Engineer: The target is a DUF6378 domain-containing protein from Fromanvirus: MTTSTKETTMSESILEEAQRLIHGERNKNYGHPRENFADIAALYSGYLGQPISDIDVANLMILMKIARVKGTGYHRDSFTDIAGYAGCVERIYEEPVPETMLVAGYVAPEQGTT

The starting minibinder is: DKEELKRIRYFYNVGMVIIKRLKKKGESKLLIRVLQTFIVGKRMRIWRAKKEGASEEIIKLHEEQLKIYEKLFKEAIEAEKAKQ

The predicted pose of the binder on its target:
Amino acid sequence: MTTSTKETTMSESILEEAQRLIHGERNKNYGHPRENFADIAALYSGYLGQPISDIDVANLMILMKIARVKGTGYHRDSFTDIAGYAGCVERIYEEPVPETMLVAGYVAPEQGTT
Amino acid sequence: DKEELKRIRYFYNVGMVIIKRLKKKGESKLLIRVLQTFIVGKRMRIWRAKKEGASEEIIKLHEEQLKIYEKLFKEAIEAEKAKQ
Repeated sequence: MTTSTKETTMSESILEEAQRLIHGERNKNYGHPRENFADIAALYSGYLGQPISDIDVANLMILMKIARVKGTGYHRDSFTDIAGYAGCVERIYEEPVPETMLVAGYVAPEQGTT
Repeated sequence: DKEELKRIRYFYNVGMVIIKRLKKKGESKLLIRVLQTFIVGKRMRIWRAKKEGASEEIIKLHEEQLKIYEKLFKEAIEAEKAKQ
């Protein structure tokens, strides 16, 4: 039954791994993606002199992974990261900022229209 | 905790460089947006830190930085109004 054990341990898909990481290990190390990506977005905005959103940050991270794949070929971790960033976007939209945390003029991420 | 405090201070120091740059350039609208983001983010981090049982020292540092952001936000709002 050695093969059965290894197949069980190797059955985790890229999607399952990304889900585990963004709700466990990465969450503990980087905090909630809303706060983390919002902080990064604010720094980018100040540096570039133009508004950058937390969603923009997630998309830019995905583009960095795409560029890596184009340059060096398939790496499982690159697609795990892409899936993870997409999951972070979901968390940002689905876990709204409580009203008590808002400040005048705060702009939340846009909801889709379709 | 020493490493987490260093990370919190580091981000704050970098953020202050950005805030001062925007203030010097007269980018008061963008400065307001940056400070809004930092304020909401600090409020969320404080709430989460308390919920997760972070040390008093970590929570206090976040709270001190939030107070400074809130002061700078008020100043940025007044500066934008003065341009009207």

Every structure and binding outcome here comes from computation, with no experimental measurement behind it.

How does the binder fare with L22M/L30Y/F38I?

Analyst: It scores far below the starting design, which remains our template. Originally, binder Leu22 rests on target Gly46, Phe38 on target Ala42, and Leu30 on target Ser45, Gly49, Gln50 and Pro51. The candidate has no reliable predicted placement. Reshaping these side chains may spoil a close fit, but no single mutation can be blamed.

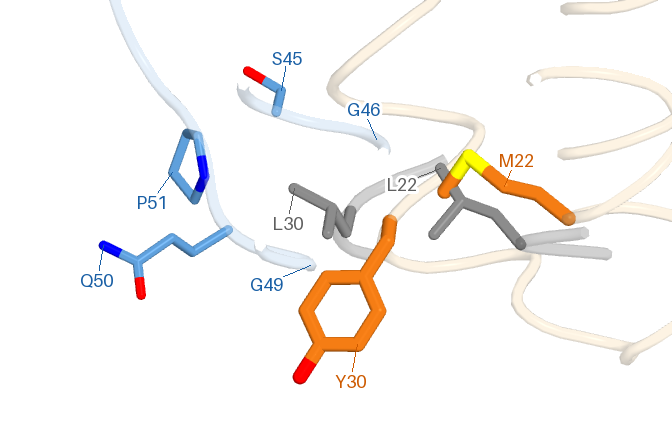
L30Y and L22M near target Ser45, Gly46 and Pro51, with old side chains gray, new ones orange and target residues blue. Throughout, dashed lines are the polar contacts of just the one model drawn; a bond that most other predictions lack is treated as absent in the text.

Engineer: What about I18F/I39W/R48Q?

Analyst: This scores far below the template too, and its position on the target is uncertain. Binder Ile18 had lain against target Gly46 and Tyr47, Ile39 had grazed target Val103, and Arg48 had formed a salt bridge with target Glu35. Either the added aromatic bulk or the missing charge could be responsible.

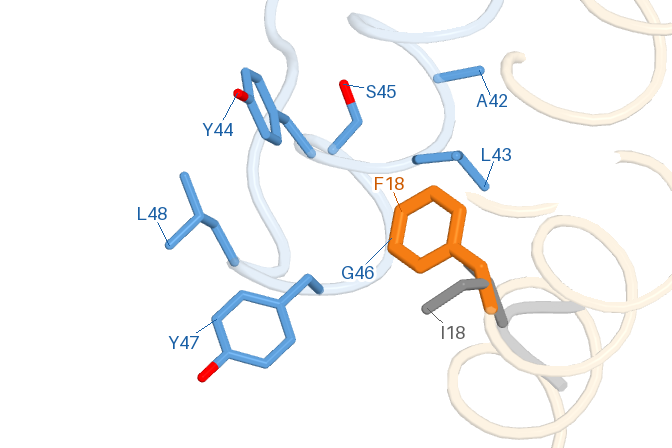
I18F laid onto the earlier design's pose, near target Leu43, Gly46 and Tyr47.

Engineer: What does G41S do?

Analyst: It scores above the template and replaces it. Gly41, in the binder's second helix, hardly reaches target Glu35, whereas serine donates a hydrogen bond to target Asp39. Binder Arg33 also settles against target Pro51. A small hydroxyl seems to suit this acidic spot, supplying a partner without demanding much room.

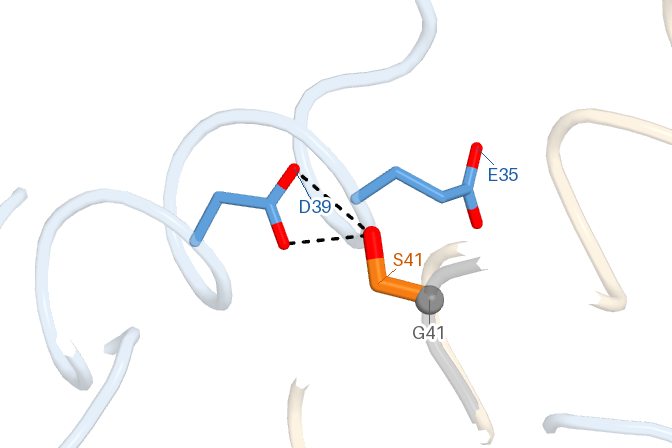
G41S beside target Glu35 and Asp39.

Engineer: With Ser41 carried forward, how about K2E?

Analyst: The candidate scores about level with the template, so Lys2 stays. Neither side chain at this first-helix position keeps any contact with the target, which probably explains why reversing the charge matters so little.

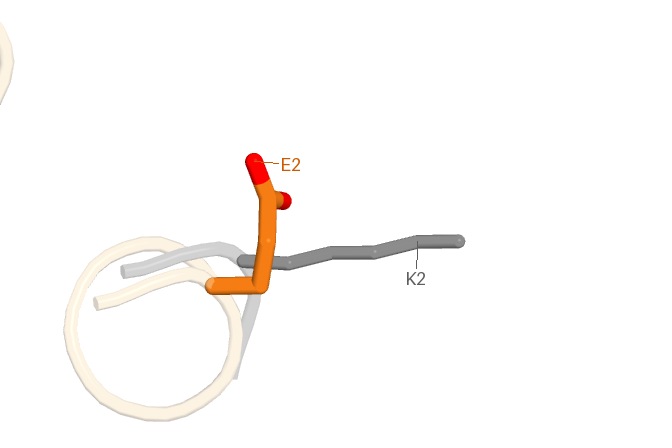
K2E, with no target residue close enough to be drawn.

Engineer: And R33A?

Analyst: Again the score is essentially unchanged, and the template keeps Arg33. Alanine gives up the contact with target Pro51, and binder Val40 comes away from target Leu102. Both contacts appear to be dispensable.

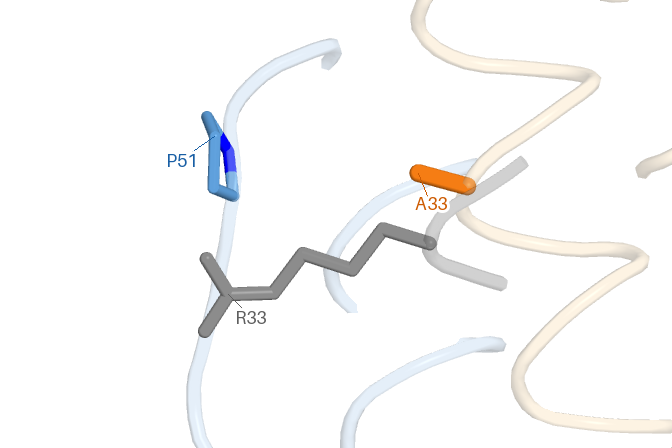
R33A beside target Pro51.

Engineer: What happens with T37K/R43K/M44L?

Analyst: It scores far above the template and becomes the new one. All three mutations lie in the second helix, and the binder shifts on the target. Lys37 keeps threonine's contacts with target Ala38 and Ala42, adds Ala41, and reaches target Asp54 for a salt bridge. Lys43 rests on target Gly105, giving up arginine's hydrogen bonds to the backbone of target Met101 and Leu102. Leu44 retains target Glu35 and Met101 while trading Pro98 for Arg34 and Tyr106.

Elsewhere, binder Trp47 gains a hydrogen bond to target Thr100, and Ser41 to the backbone of target Glu35, although binder Val14 and Gln36 lose contacts. Better charge pairing and a better seated helix may both contribute, so the credit belongs to the set.

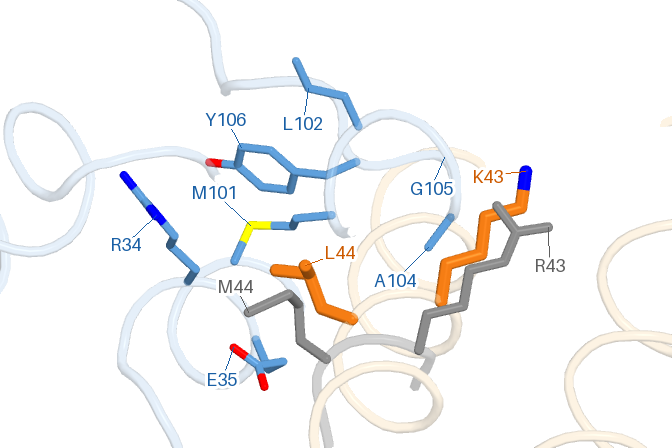
M44L and R43K among target Arg34, Glu35, Met101, Gly105 and Tyr106.

Engineer: On that template, what does F11M give?

Analyst: It scores about the same and is not kept. Methionine lies against target Asp39 and Leu43 just as phenylalanine does, while binder Ile18 picks up target Tyr47. This first-helix site seems to accept either hydrophobic side chain.

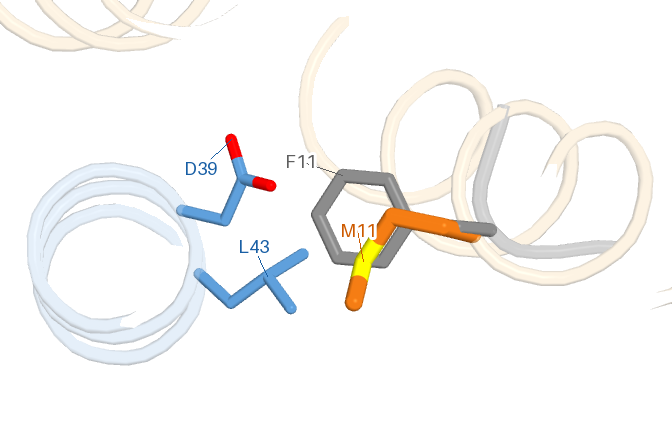
F11M next to target Asp39 and Leu43.

Engineer: How about L30V/R45H/R48N?

Analyst: That falls far below the template. The shorter Val30 holds only target Gly49 from leucine's patch. His45 replaces a salt bridge to target Asp39 with a hydrogen bond, and Asn48 touches target Glu35 without arginine's charge pairing. Binder Lys37 also loses its bridge to target Asp54. A poorer match to the target's acidic residues is a plausible cause, alongside the reduced packing.

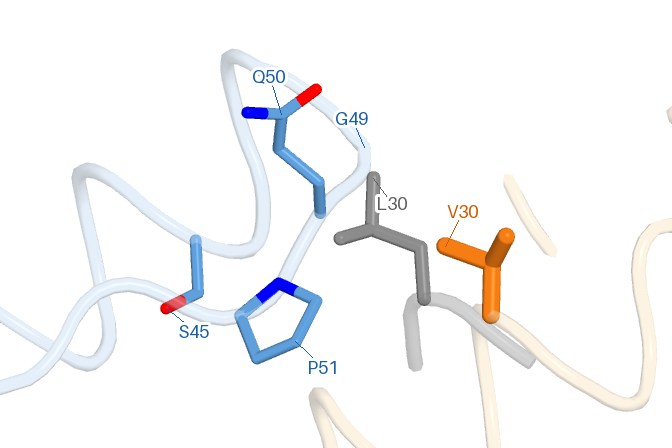
L30V near target Ser45, Gly49, Gln50 and Pro51.

Engineer: And K37Q/L44F/W47Y?

Analyst: It scores below the template. Gln37 exchanges the salt bridge with target Asp54 for hydrogen bonds to the backbone of target Ala42 and Ile52. Phe44 has the same neighbors as leucine. Tyr47 keeps target Pro98 but loses tryptophan's contacts with Thr100, Met101 and Ala104. The lost charge and smaller ring are reasonable suspects, though neither is isolated.

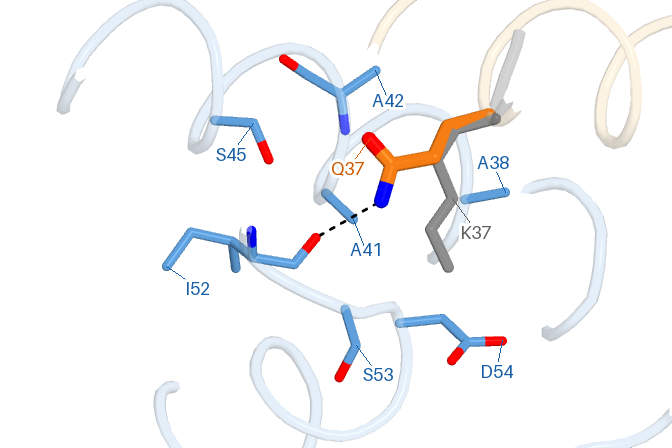
K37Q near target Ala41, Ala42, Ile52 and Asp54.

Engineer: What comes of S41Y?

Analyst: The candidate scores far below the template and cannot be placed with confidence. Serine fits closely against target Glu35 and Asp39, hydrogen bonding to both. Tyrosine also has a hydroxyl, but carries it on a long, rigid ring that probably cannot fit there.

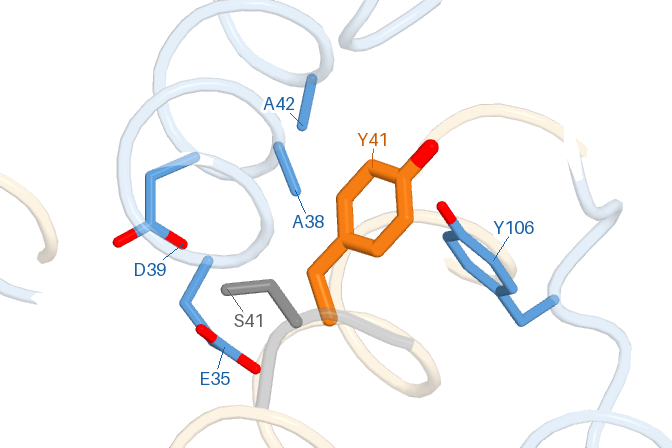
S41Y among target Glu35, Ala38, Asp39, Ala42 and Tyr106.

Engineer: What about R48N alone?

Analyst: By itself, it scores far below the template. Binder Arg48 leans on target His32 and pairs with Glu35, whereas asparagine offers only a hydrogen bond to that glutamate. Binder Leu44 also loses target Arg34 and Tyr106. Although binder Arg45 now bridges to target Glu35, that apparently cannot replace a long, positive side chain at position 48.

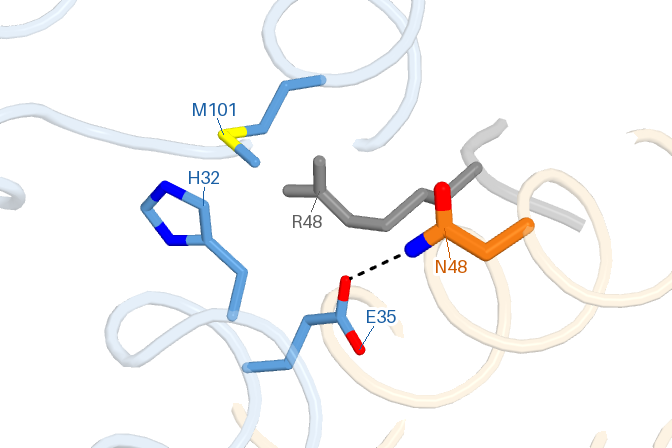
R48N near target His32, Glu35 and Met101.

Engineer: How does R33K/K37F/Y69F do?

Analyst: It lands far below the template, with no dependable binding arrangement. Phenylalanine cannot reproduce the salt bridge from binder Lys37 to target Asp54. That is the likeliest problem, since binder Tyr69 has no lasting target contact and Arg33, beside target Pro51, tolerated alanine earlier. With the mutations combined, this remains an inference.

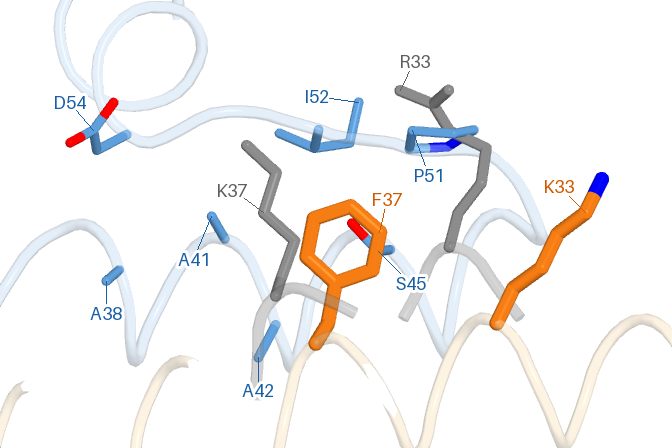
K37F and R33K near target Ala38, Ala42, Pro51 and Asp54.

Engineer: And R45K?

Analyst: Lysine scores far below the template's arginine. Both touch target Glu35 and form a salt bridge with target Asp39, so the contacts do not explain the drop. Arginine's reach or its flat, branched tip may matter, since keeping the charge is not enough.

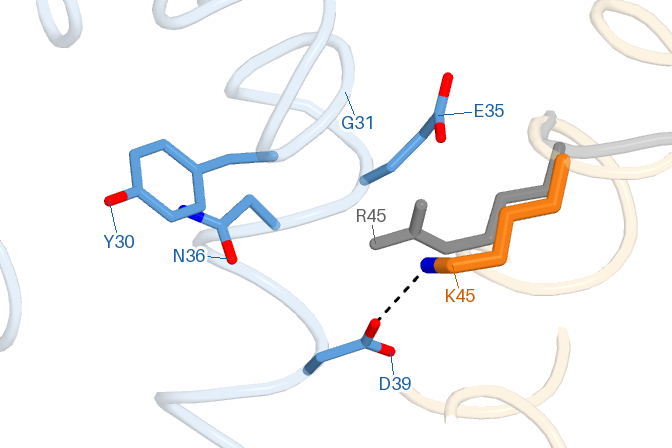
R45K beside target Glu35, Asn36 and Asp39.

Engineer: What is the result for S41M?

Analyst: It scores far below the template. Methionine presses against target Glu35 and Ala38 but cannot make serine's hydrogen bonds. Binder Lys43 and Leu44 lose contacts, despite gains at binder Ile18, Arg21 and Val40. Taken with glycine and tyrosine, this suggests that position 41 favors a residue that is both small and polar.

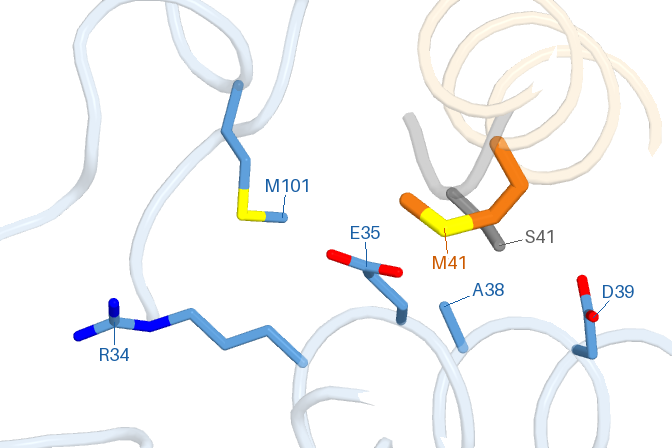
S41M among target Glu35, Ala38 and Asp39.

Engineer: How about L22P/L30P/L44I?

Analyst: This comes in far below the template, and the binder shifts. Pro22 leaves target Gly46, Pro30 only brushes target Gly49, and Ile44 keeps target Arg34 and Glu35 but loses Met101 and Tyr106. Binder Lys37 also loses its pairing with target Asp54. Proline lacks the backbone hydrogen that a helix relies on, so distortion of the first and second helices could contribute.

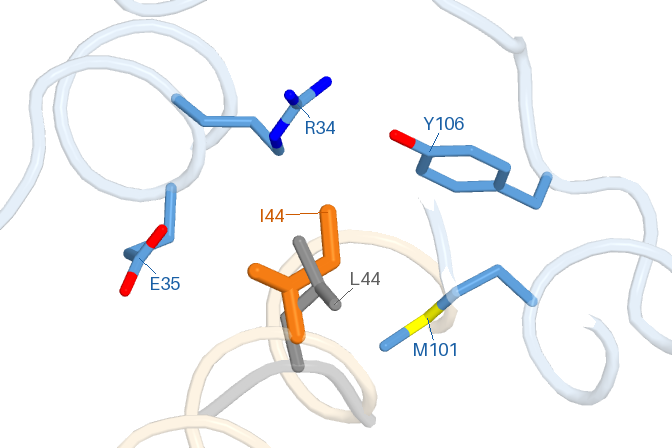
L44I near target Arg34, Glu35, Met101 and Tyr106.

Engineer: What does F11Y/L30F/R45L give?

Analyst: A score far below the template's, and no trustworthy model of the complex. Leu45 cannot form arginine's salt bridge to target Asp39. Tyr11 adds a hydroxyl where phenylalanine met target Asp39 and Leu43, and Phe30 adds bulk where leucine met the target loop around Gly49. The sensitivity to R45K points toward position 45, without clearing the others.

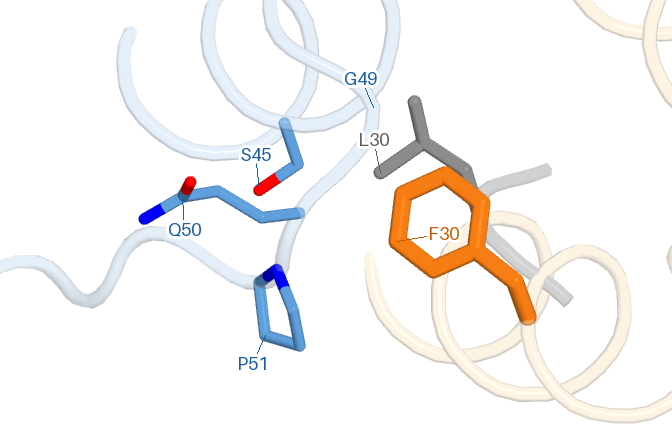
L30F beside target Ser45, Gly49, Gln50 and Pro51.

Engineer: And K43V?

Analyst: It scores far below the template. Valine touches target Met101 in place of Gly105, binder Leu44 loses target Tyr106, and Trp47 loses its hydrogen bond and packing with target Thr100. A short, branched side chain, also less suited to a helix, may change how this stretch of the target sits against the binder.

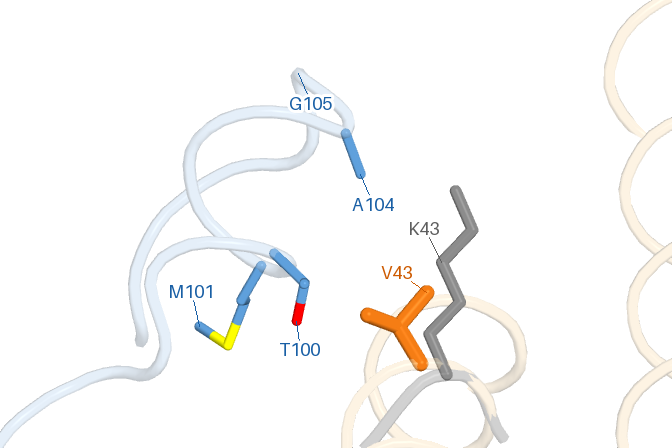
K43V near target Thr100, Met101, Ala104 and Gly105.

Engineer: What happens with R33M/K37E/L44F?

Analyst: The candidate scores far below the template. Glu37 hydrogen bonds to target Ser45, but its negative charge cannot pair with target Asp54 as lysine's did. Met33 spreads across target Ser45, Gln50 and Pro51, while binder Leu30 loses the latter two. Phe44 adds target Pro98 to leucine's contacts. The charge reversal is a plausible cause, though the other mutations may share the blame.

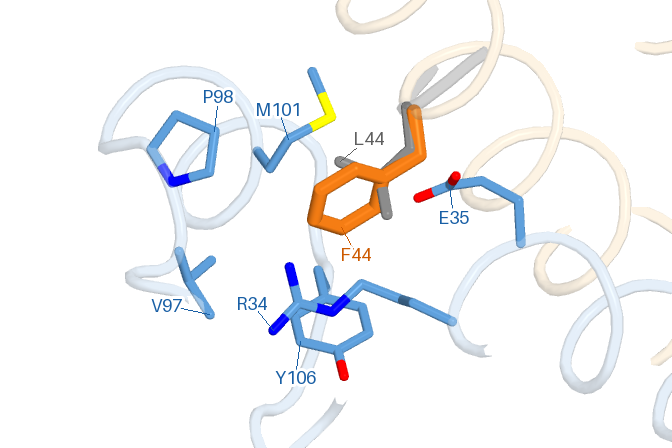
L44F among target Arg34, Glu35, Pro98, Met101 and Tyr106.

Engineer: Which design is best overall?

Analyst: The template carrying T37K/G41S/R43K/M44L, which scores far above the start and has a confidently predicted interface: DKEELKRIRYFYNVGMVIIKRLKKKGESKLLIRVLQKFIVSKKLRIWRAKKEGASEEIIKLHEEQLKIYEKLFKEAIEAEKAKQ

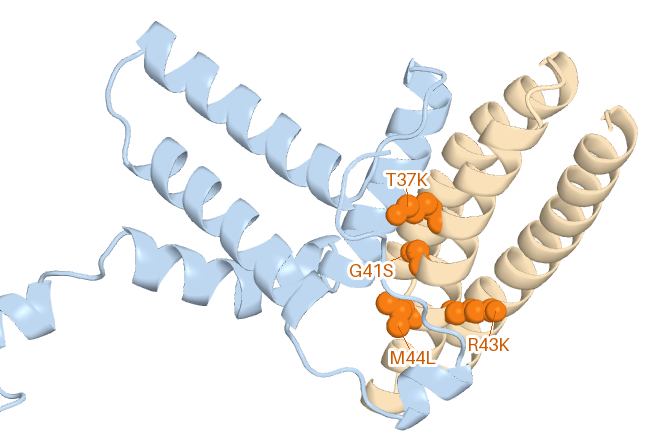
The whole final complex, with the target pale blue, the binder pale orange and the side chains changed by T37K/G41S/R43K/M44L as orange spheres.

Engineer: What does this target want from a binder?

Analyst: The predictions favor a second helix that meets the target's acidic residues with long, positive side chains: binder Lys37 for target Asp54, Arg45 for target Asp39, and Arg48 for target Glu35. Single mutations support both arginines, while the case for Lys37 rests on combinations. Between them, binder position 41 does best with a small hydrogen bond donor, serine.

Packing surrounds these polar contacts. Binder Lys43, Leu44 and Trp47 engage the target stretch from Pro98 to Tyr106, and Leu30 covers the target loop around Gly49. Hydrophobic binder residues Phe11, Ile18, Leu22 and Phe38 line the target helix from Asp39 to Gly46. Binder positions 2, 11 and 33 each tolerate the one substitution tried there alone.

The predictions disfavor bulk at binder position 41, valine at 43, asparagine at 48, and even lysine at 45. Less directly, they argue against removing the positive charge at 37, replacing Leu30 or Trp47, and putting proline into the contacting helices.